# Substitutions in a nanobody designed against a CdiI immunity protein

The binder covered a largely helical surface of a CdiI immunity protein domain-containing protein from Cupriavidus, where exposed aromatic and aliphatic side chains lay among acidic ones. None of these binders was made or assayed, and all structures and effects on binding were computed.

Target sequence: MSKTRYPDLWQLLGAYFNQDFDLFGNSIEDLTDLYIFESDGATRRRVLRDIETFRSKHAGDFEEAYRREFREEIDWGISHEAFLGKVERLIHDSL

Starting nanobody: QVQLQESGGGLVQAGGSLKLSCTASGLTVSIEVLGWFRQIARKKREFVASILPFRGTTNYLDSVKGRFIISRDDAKNTLYLQMNSLKPEDTAVYYCAALVLRRVGGSIEKEIYWGQGTQVTVSS

Predicted structure:
């Protein structure tokens, strides 16, 4: 059980946006591209739904809610909202 | 089981070149990000270069960019590091590494495999 209201997003973040990939010098774009290559369209659409649902629910407390829900482990040098926006755009454009 | 074996290390004068090889065995149909790391004496192991599957996108440590070239030959399951314009500061044990993703059931599992290392010594 994912124990999260955002199971597809939780899986993406845990599998691809972790310290192991950061160690290899990969960018957000690099890792999102790997996810896109490996996933099917239905899964990507579920991730987009999770992102939109999370954004809609936490418009006023996005950064705190993100840390609480997904356990921040990587500092990408941008806000969590900007990070998810970048990932969302890349996934959306792959469909 | 994935195993990685480096070769090509040695002693070279500053300004010289070396080409490291890393042969992988036990690789299966999986996603592998391949990379080179190094450990300079009395320092932590540091990232040197990586190459992604499919499009072959590369990333480099800033201090080696333009001097080192990472490449892969999927037919031979071999990763390379061409090291040009070597400096004494490049002296280190060089390790190849593979970050492997596997879909197991409904989950993605990841694992890092490391080679044993090969010594590169650059004399002035």
């Amino acid at each position: 059980m994912s124990k999260t209201r955002y199971p597809d997003l939780w899986q993406l973040l845990g599998a691809y946006f972790n310290q192991d990939f950061d160690l290899f010098g990969n960018s957000i774009e690099d890792l999102t591209d790997l996810y896109i290559f490996e996933s099917d369209g239905a899964t990507r659409r579920r991730v987009l739904r999770d992102i939109e649902t999370f954004r809609s629910k936490h418009a006023g407390d996005f950064e705190e809610a993100y840390r609480r829900e997904f356990r921040e482990e990587i500092d990408w040098g941008i806000s969590h909202e900007a990070f998810l926006g970048k990932v969302e755009r890349l996934i959306h454009d792959s469909l | 089981q994935v195993q990685l074996q480096e070769s090509g290390g040695g002693l070279v004068q500053a300004g010289g070149s070396l080409k490291l090889s890393c042969t992988a065995s036990g690789l299966t149909v999986s996603i592998e990000v391949l990379g080179w790391f190094r450990q300079i004496a009395r320092k932590k192991r540091e990232f040197v270069a990586s190459i992604l599957p499919f499009r072959g996108t590369t990333n480099y440590l800033d201090s080696v960019k333009g001097r080192f070239i990472i490449s892969r030959d999927d037919a031979k399951n071999t990763l390379y590091l061409q090291m040009n314009s070597l400096k004494p500061e490049d002296t280190a044990v060089y390790y190849c590494a593979a970050l492997v993703l596997r879909r197991v059931g409904g989950s993605i599992e990841k694992e890092i495999y490391w080679g044993q290392g090969t010594q590169v010594t650059v004399s002035s």

Residues were numbered sequentially along each chain, without an antibody numbering scheme. Each mutant was compared with the parent sequence, meaning the best design up to that point. All substitutions were in the binder.

## p.Ser107Asp

Ser107, in CDR3, only grazed the target's Gln11. The modelled interface after p.Ser107Asp was about as stable as before, and the parent sequence was retained. Aspartate was equally peripheral, so its charge probably had little to act on.

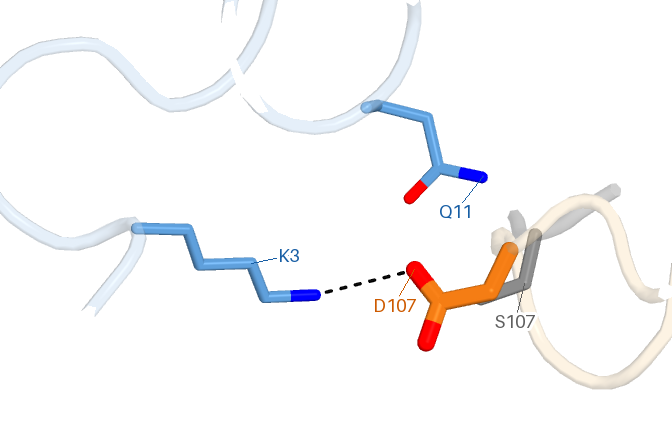
Close-up of p.Ser107Asp with target Lys3 and Gln11, showing the old side chain in gray, the new one in orange and target residues in blue. Only one of the repeated predictions is pictured each time, with dashes for its possible hydrogen bonds; the text counts only contacts that most of the models share.

## p.Arg55Lys

Arg55, in CDR2, lay against the target's Asp33 and formed a salt bridge with it. Taken alone, p.Arg55Lys was predicted to bind about as tightly as the parent sequence, which stayed in place. Lysine lost the packing but preserved the salt bridge, suggesting that either positive side chain could serve.

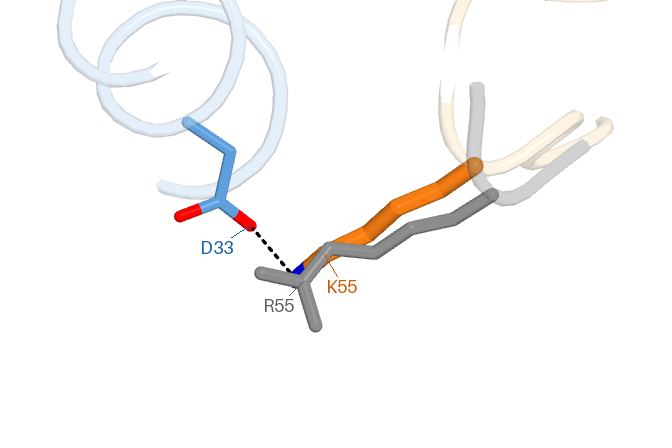
The p.Arg55Lys substitution beside target Asp33.

## p.Gly35Val

Gly35, assigned to CDR1, made only slight contact with the target's Phe24. When p.Gly35Val was introduced, predicted binding weakened sharply, and the substitution was discarded. The mutant could not be placed reliably on the target. Glycine has no side chain, and a branched one may have taken space needed by the Phe24 ring.

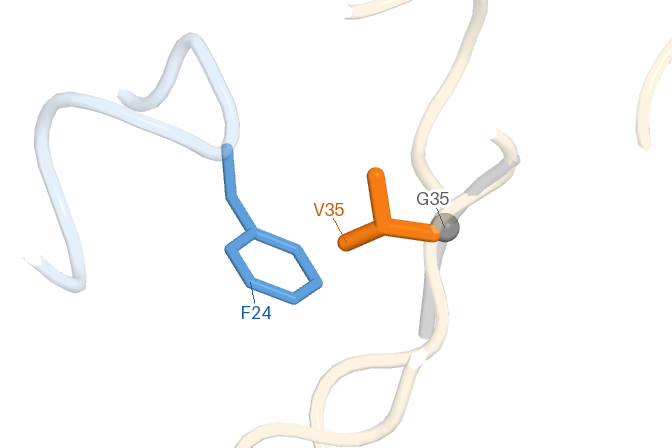
The p.Gly35Val mutant laid onto the earlier design's pose, with target Phe24.

## p.Ile31His

Ile31, in CDR1, rested against the target's Glu38. Introduced into this binder, p.Ile31His was a predicted setback and was not kept. Histidine found no consistent partner. The binder's Ile108 gained contact with target Gln11, but its Leu52 and Phe54 lost target Leu34, and its Arg103 lost a salt bridge to Glu38. The polar ring may have unsettled the neighboring loops.

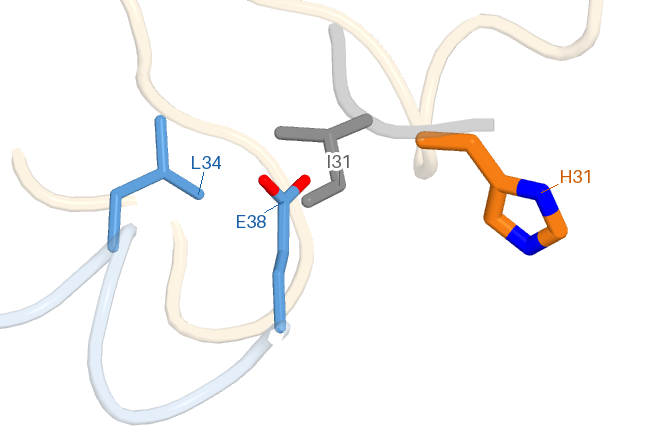
The p.Ile31His substitution with target Leu34 and Glu38.

## p.Ile112Trp

Ile112, in CDR3, sat against the target's Asp20 and Phe24. The sequence containing p.Ile112Trp was expected to bind far more loosely and was set aside. No dependable binding arrangement emerged, perhaps because the large indole could not reproduce isoleucine's compact fit.

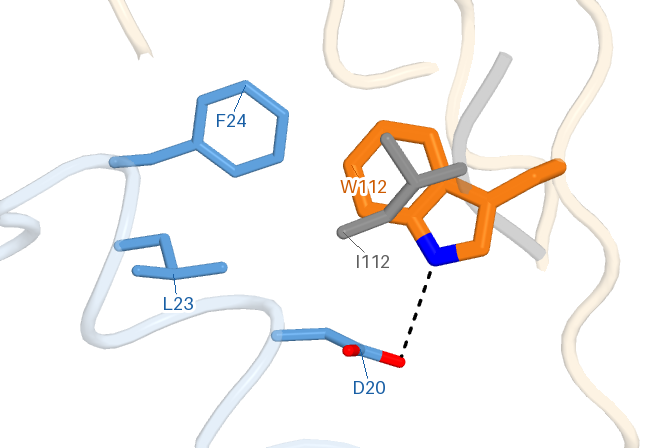
The p.Ile112Trp substitution with target Asp20, Leu23 and Phe24.

## p.Ile108Leu

Ile108, in CDR3, contacted the target's Ala15 and Glu38. Following p.Ile108Leu, the complex was predicted to be more stable, and this mutant became the parent sequence. Leucine kept Ala15 and exchanged Glu38 for Tyr16. Elsewhere, the binder's Ile31 gained contact with target Leu34 while its Leu52 lost it. Leucine branches farther from the backbone than isoleucine, which may have suited this nonpolar patch.

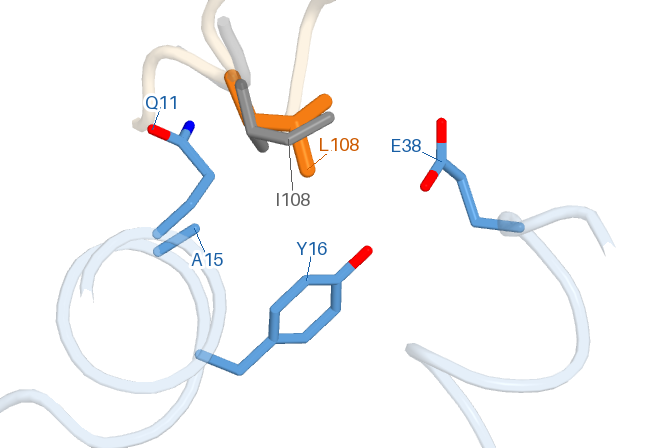
The p.Ile108Leu substitution with target Gln11, Ala15, Tyr16 and Glu38.

## p.Phe54Asn

Phe54, in CDR2, lay across the target's Leu34 and Phe37. The modelled interface after p.Phe54Asn was less stable, so phenylalanine stayed. Asparagine still touched both residues and hydrogen-bonded to the backbone of target Asp33, although the binder's Arg55 no longer lay against that aspartate. A small amide was probably a poor replacement for an aromatic ring on this hydrophobic surface.

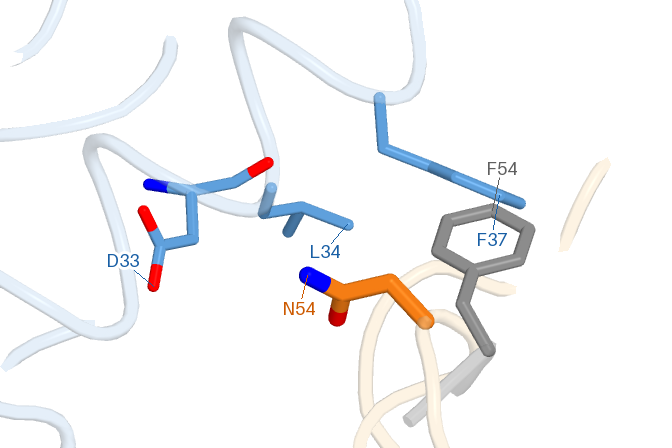
The p.Phe54Asn substitution with target Asp33, Leu34 and Phe37.

## p.Ile112Tyr

In the parent sequence, Ile112 still contacted the target's Asp20 and Phe24. On its own, p.Ile112Tyr was predicted to bind much less tightly and was dropped. Tyrosine kept both contacts and added a hydrogen bond to Asp20, while the binder's Arg55 lost its packing against target Asp33. These changes hardly explained so large a penalty; as with tryptophan, an aromatic shape may have fitted poorly.

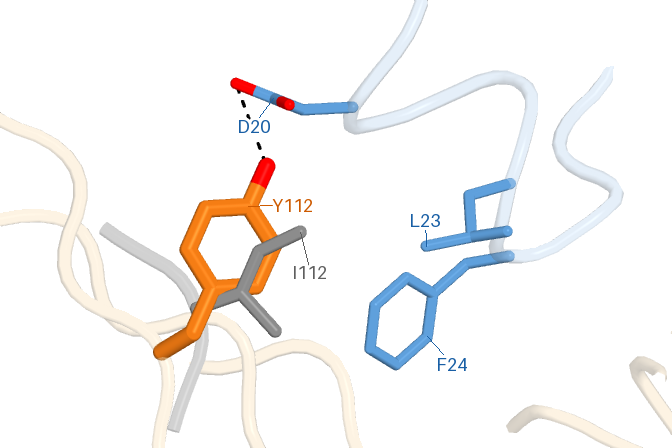
The p.Ile112Tyr substitution with target Asp20, Leu23 and Phe24.

## p.Leu108Val

Leu108 met the target's Ala15 and Tyr16. With p.Leu108Val introduced, computed binding weakened, and leucine was retained. Valine touched Ala15 but fell short of Tyr16. Both valine and the original isoleucine branch close to the backbone, so leucine's advantage plausibly lay in carrying its bulk farther out.

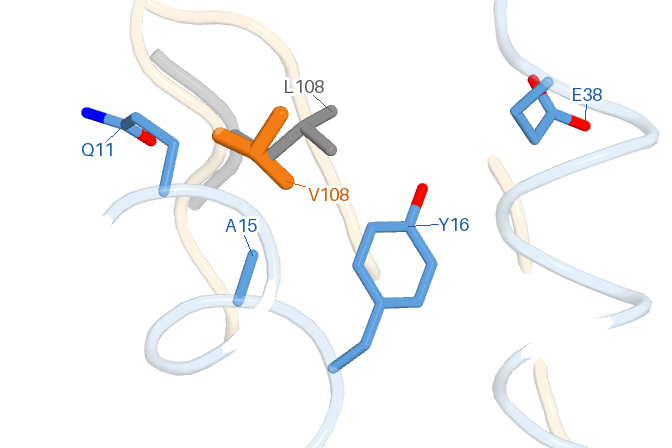
The p.Leu108Val substitution with target Gln11, Ala15, Tyr16 and Glu38.

## p.Leu52Gly

Leu52, in CDR2, leaned on the target's Asp30. In this binder, p.Leu52Gly was a large setback for predicted binding and was rejected. Glycine made no lasting contact, and the binder's Ile31 lost target Leu34. Removing the hydrophobic side chain may have left a gap and loosened the loop.

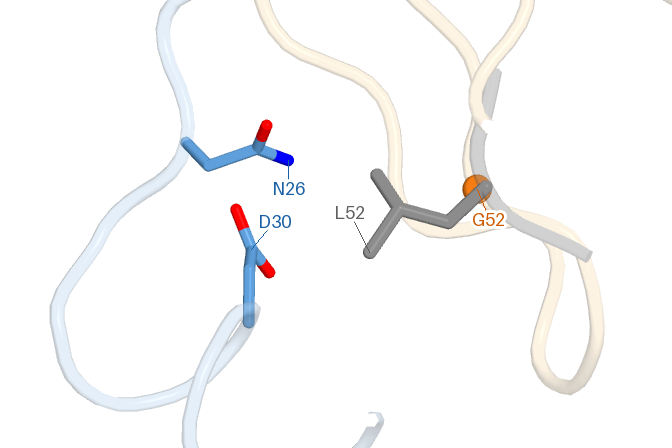
The p.Leu52Gly substitution with target Asn26 and Asp30.

## p.Glu32Lys

Glu32, in CDR1, had no regular contact with the target. The sequence containing p.Glu32Lys was predicted to bind more tightly and became the parent sequence, with Leu108 retained. Lysine lay against target Phe21 and Glu38 and formed a salt bridge with the latter. The binder's Phe54 gained target Asp33, whereas its Ile31 lost Leu34 and Glu38 and its Leu52 drew back from Asp30. Reversing the charge beside an acidic surface probably outweighed those losses.

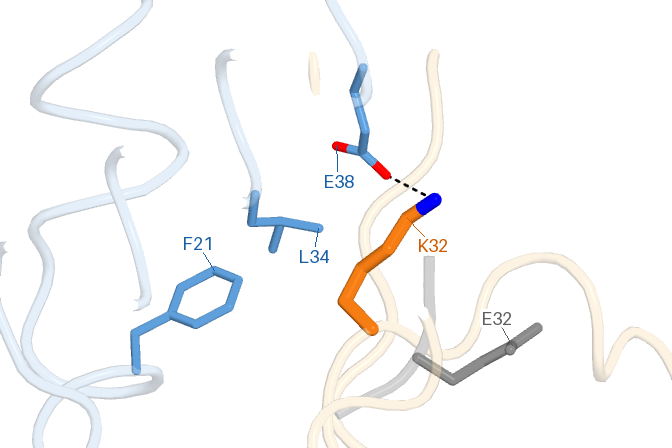
The p.Glu32Lys substitution with target Phe21, Leu34 and Glu38.

## p.Leu52Thr

Leu52 now only brushed the target's Asn26 and Asp30. Following p.Leu52Thr, the modelled complex was much less stable, and the parent sequence was unchanged. Threonine just reached Asn26, and the binder's Phe54 lost target Asp33 and Leu34. Since glycine had also disturbed a neighbor's contacts, leucine's bulk probably supported the surrounding loops.

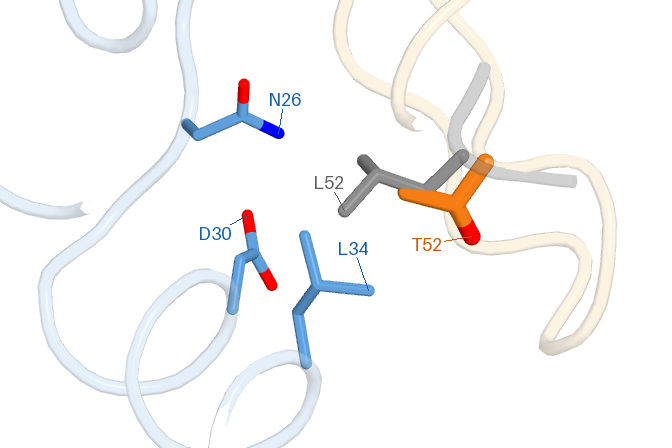
The p.Leu52Thr substitution with target Asn26, Asp30 and Leu34.

## p.Ile112Pro

Ile112 continued to rest on the target's Asp20 and Phe24. The predicted interface after p.Ile112Pro was far less stable, so isoleucine remained. Proline kept Asp20 but lost Phe24; it also restricts the backbone and lacks an amide hydrogen. Together with the aromatic mutants, this suggested a site that depended closely on isoleucine's shape.

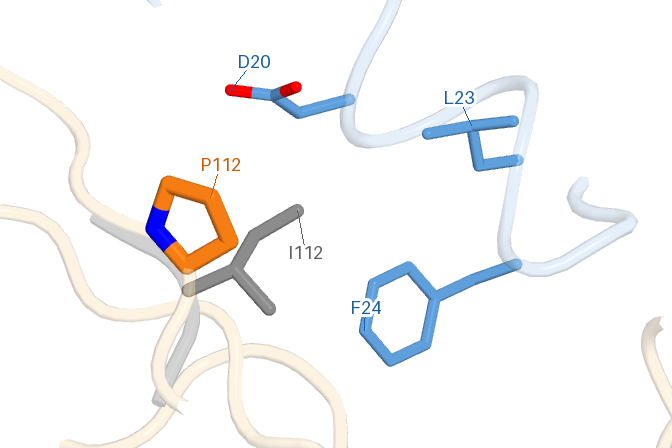
The p.Ile112Pro substitution with target Asp20, Leu23 and Phe24.

## p.Lys110Ser

Lys110, in CDR3, contacted the target's Asn18 and Asp20, forming a salt bridge with the aspartate. Taken alone, p.Lys110Ser was expected to bind more tightly, and it joined Lys32 and Leu108 in the parent sequence. Serine stayed against Asp20 and hydrogen-bonded to both residues. A short hydroxyl side chain may have fitted this polar loop and helix junction better than a long, flexible cation.

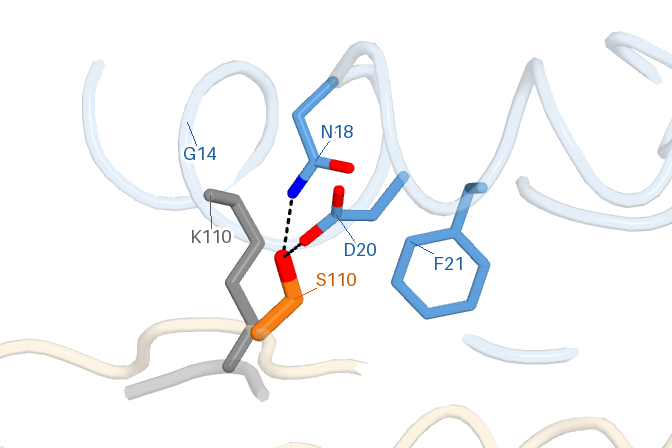
The p.Lys110Ser substitution with target Gly14, Asn18, Asp20 and Phe21.

## p.Asn59Ala

Asn59, in CDR2, touched the target's Gly25 and hydrogen-bonded to its Asp30. When p.Asn59Ala was introduced, predicted binding stayed about the same, and the substitution was not adopted. Alanine merely skimmed target Phe24, Gly25 and Asn26. The lost hydrogen bond evidently contributed little, perhaps because water could satisfy the same groups.

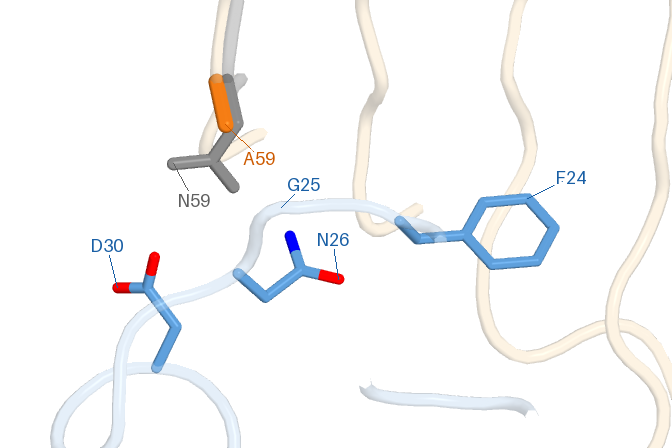
The p.Asn59Ala substitution with target Phe24, Gly25, Asn26 and Asp30.

## p.Glu111His

Glu111, in CDR3, had only glancing contact with the target's Asp20. Introduced into this binder, p.Glu111His was neutral for predicted binding, and the parent sequence stood. Histidine was similarly marginal, although the binder's Leu101 gained contact with target Phe21. The side chain probably contributed too little to the interface for its charge to matter.

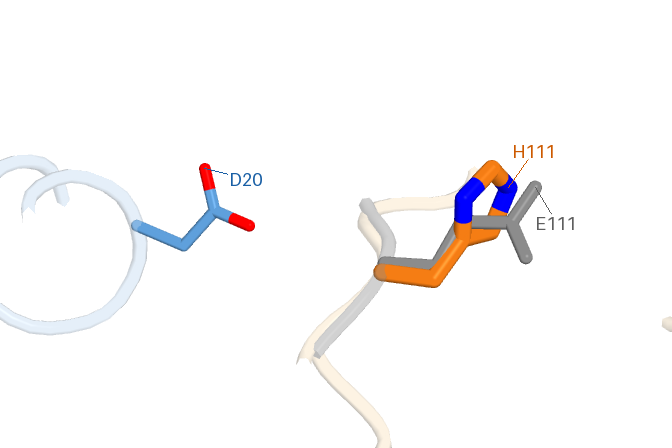
The p.Glu111His substitution beside target Asp20.

## What the target's surface favored

The best design carried p.Glu32Lys+p.Ile108Leu+p.Lys110Ser. Its interface was modelled with confidence, and its predicted binding was far better than that of the starting nanobody.

Final sequence: QVQLQESGGGLVQAGGSLKLSCTASGLTVSIKVLGWFRQIARKKREFVASILPFRGTTNYLDSVKGRFIISRDDAKNTLYLQMNSLKPEDTAVYYCAALVLRRVGGSLESEIYWGQGTQVTVSS

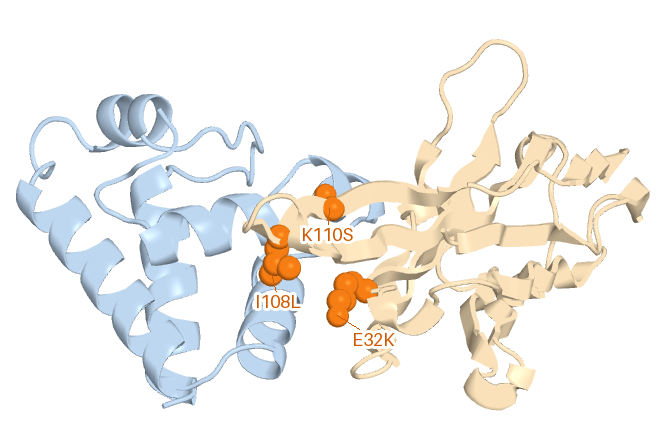
The whole final complex, with the target in pale blue, the binder in pale orange and side chains that differ from the start as orange spheres.

The predictions favored a hydrophobic enclosure for the target's Phe24, provided by the binder's Val33, Phe37, Phe47, Ala97, Leu99 and Ile112, with Ser50 hydrogen-bonding to the Phe24 backbone. Of these, only Ile112 was varied, and it tolerated neither aromatic rings nor proline. Nearby, glycine was preferred to valine at binder position 35.

Around this center, the models favored an aromatic ring at binder position 54, over target Leu34 and Phe37, and leucine at 108, beside target Ala15, although its contact with Tyr16 did not persist in the final model. Leucine was also preferred at 52, apparently as structural support, and isoleucine over histidine at 31.

The acidic residues called for different partners. The predictions favored lysine at binder position 32 for target Glu38, accepted arginine or lysine at 55 for Asp33, and preferred serine to lysine at 110 for Asn18 and Asp20. Positions 59, 107 and 111 were indifferent to the substitutions tried. Above all, the predictions argued against crowding Phe24, shrinking the supporting hydrophobic side chains, or trading a good nonpolar fit for an extra hydrogen bond.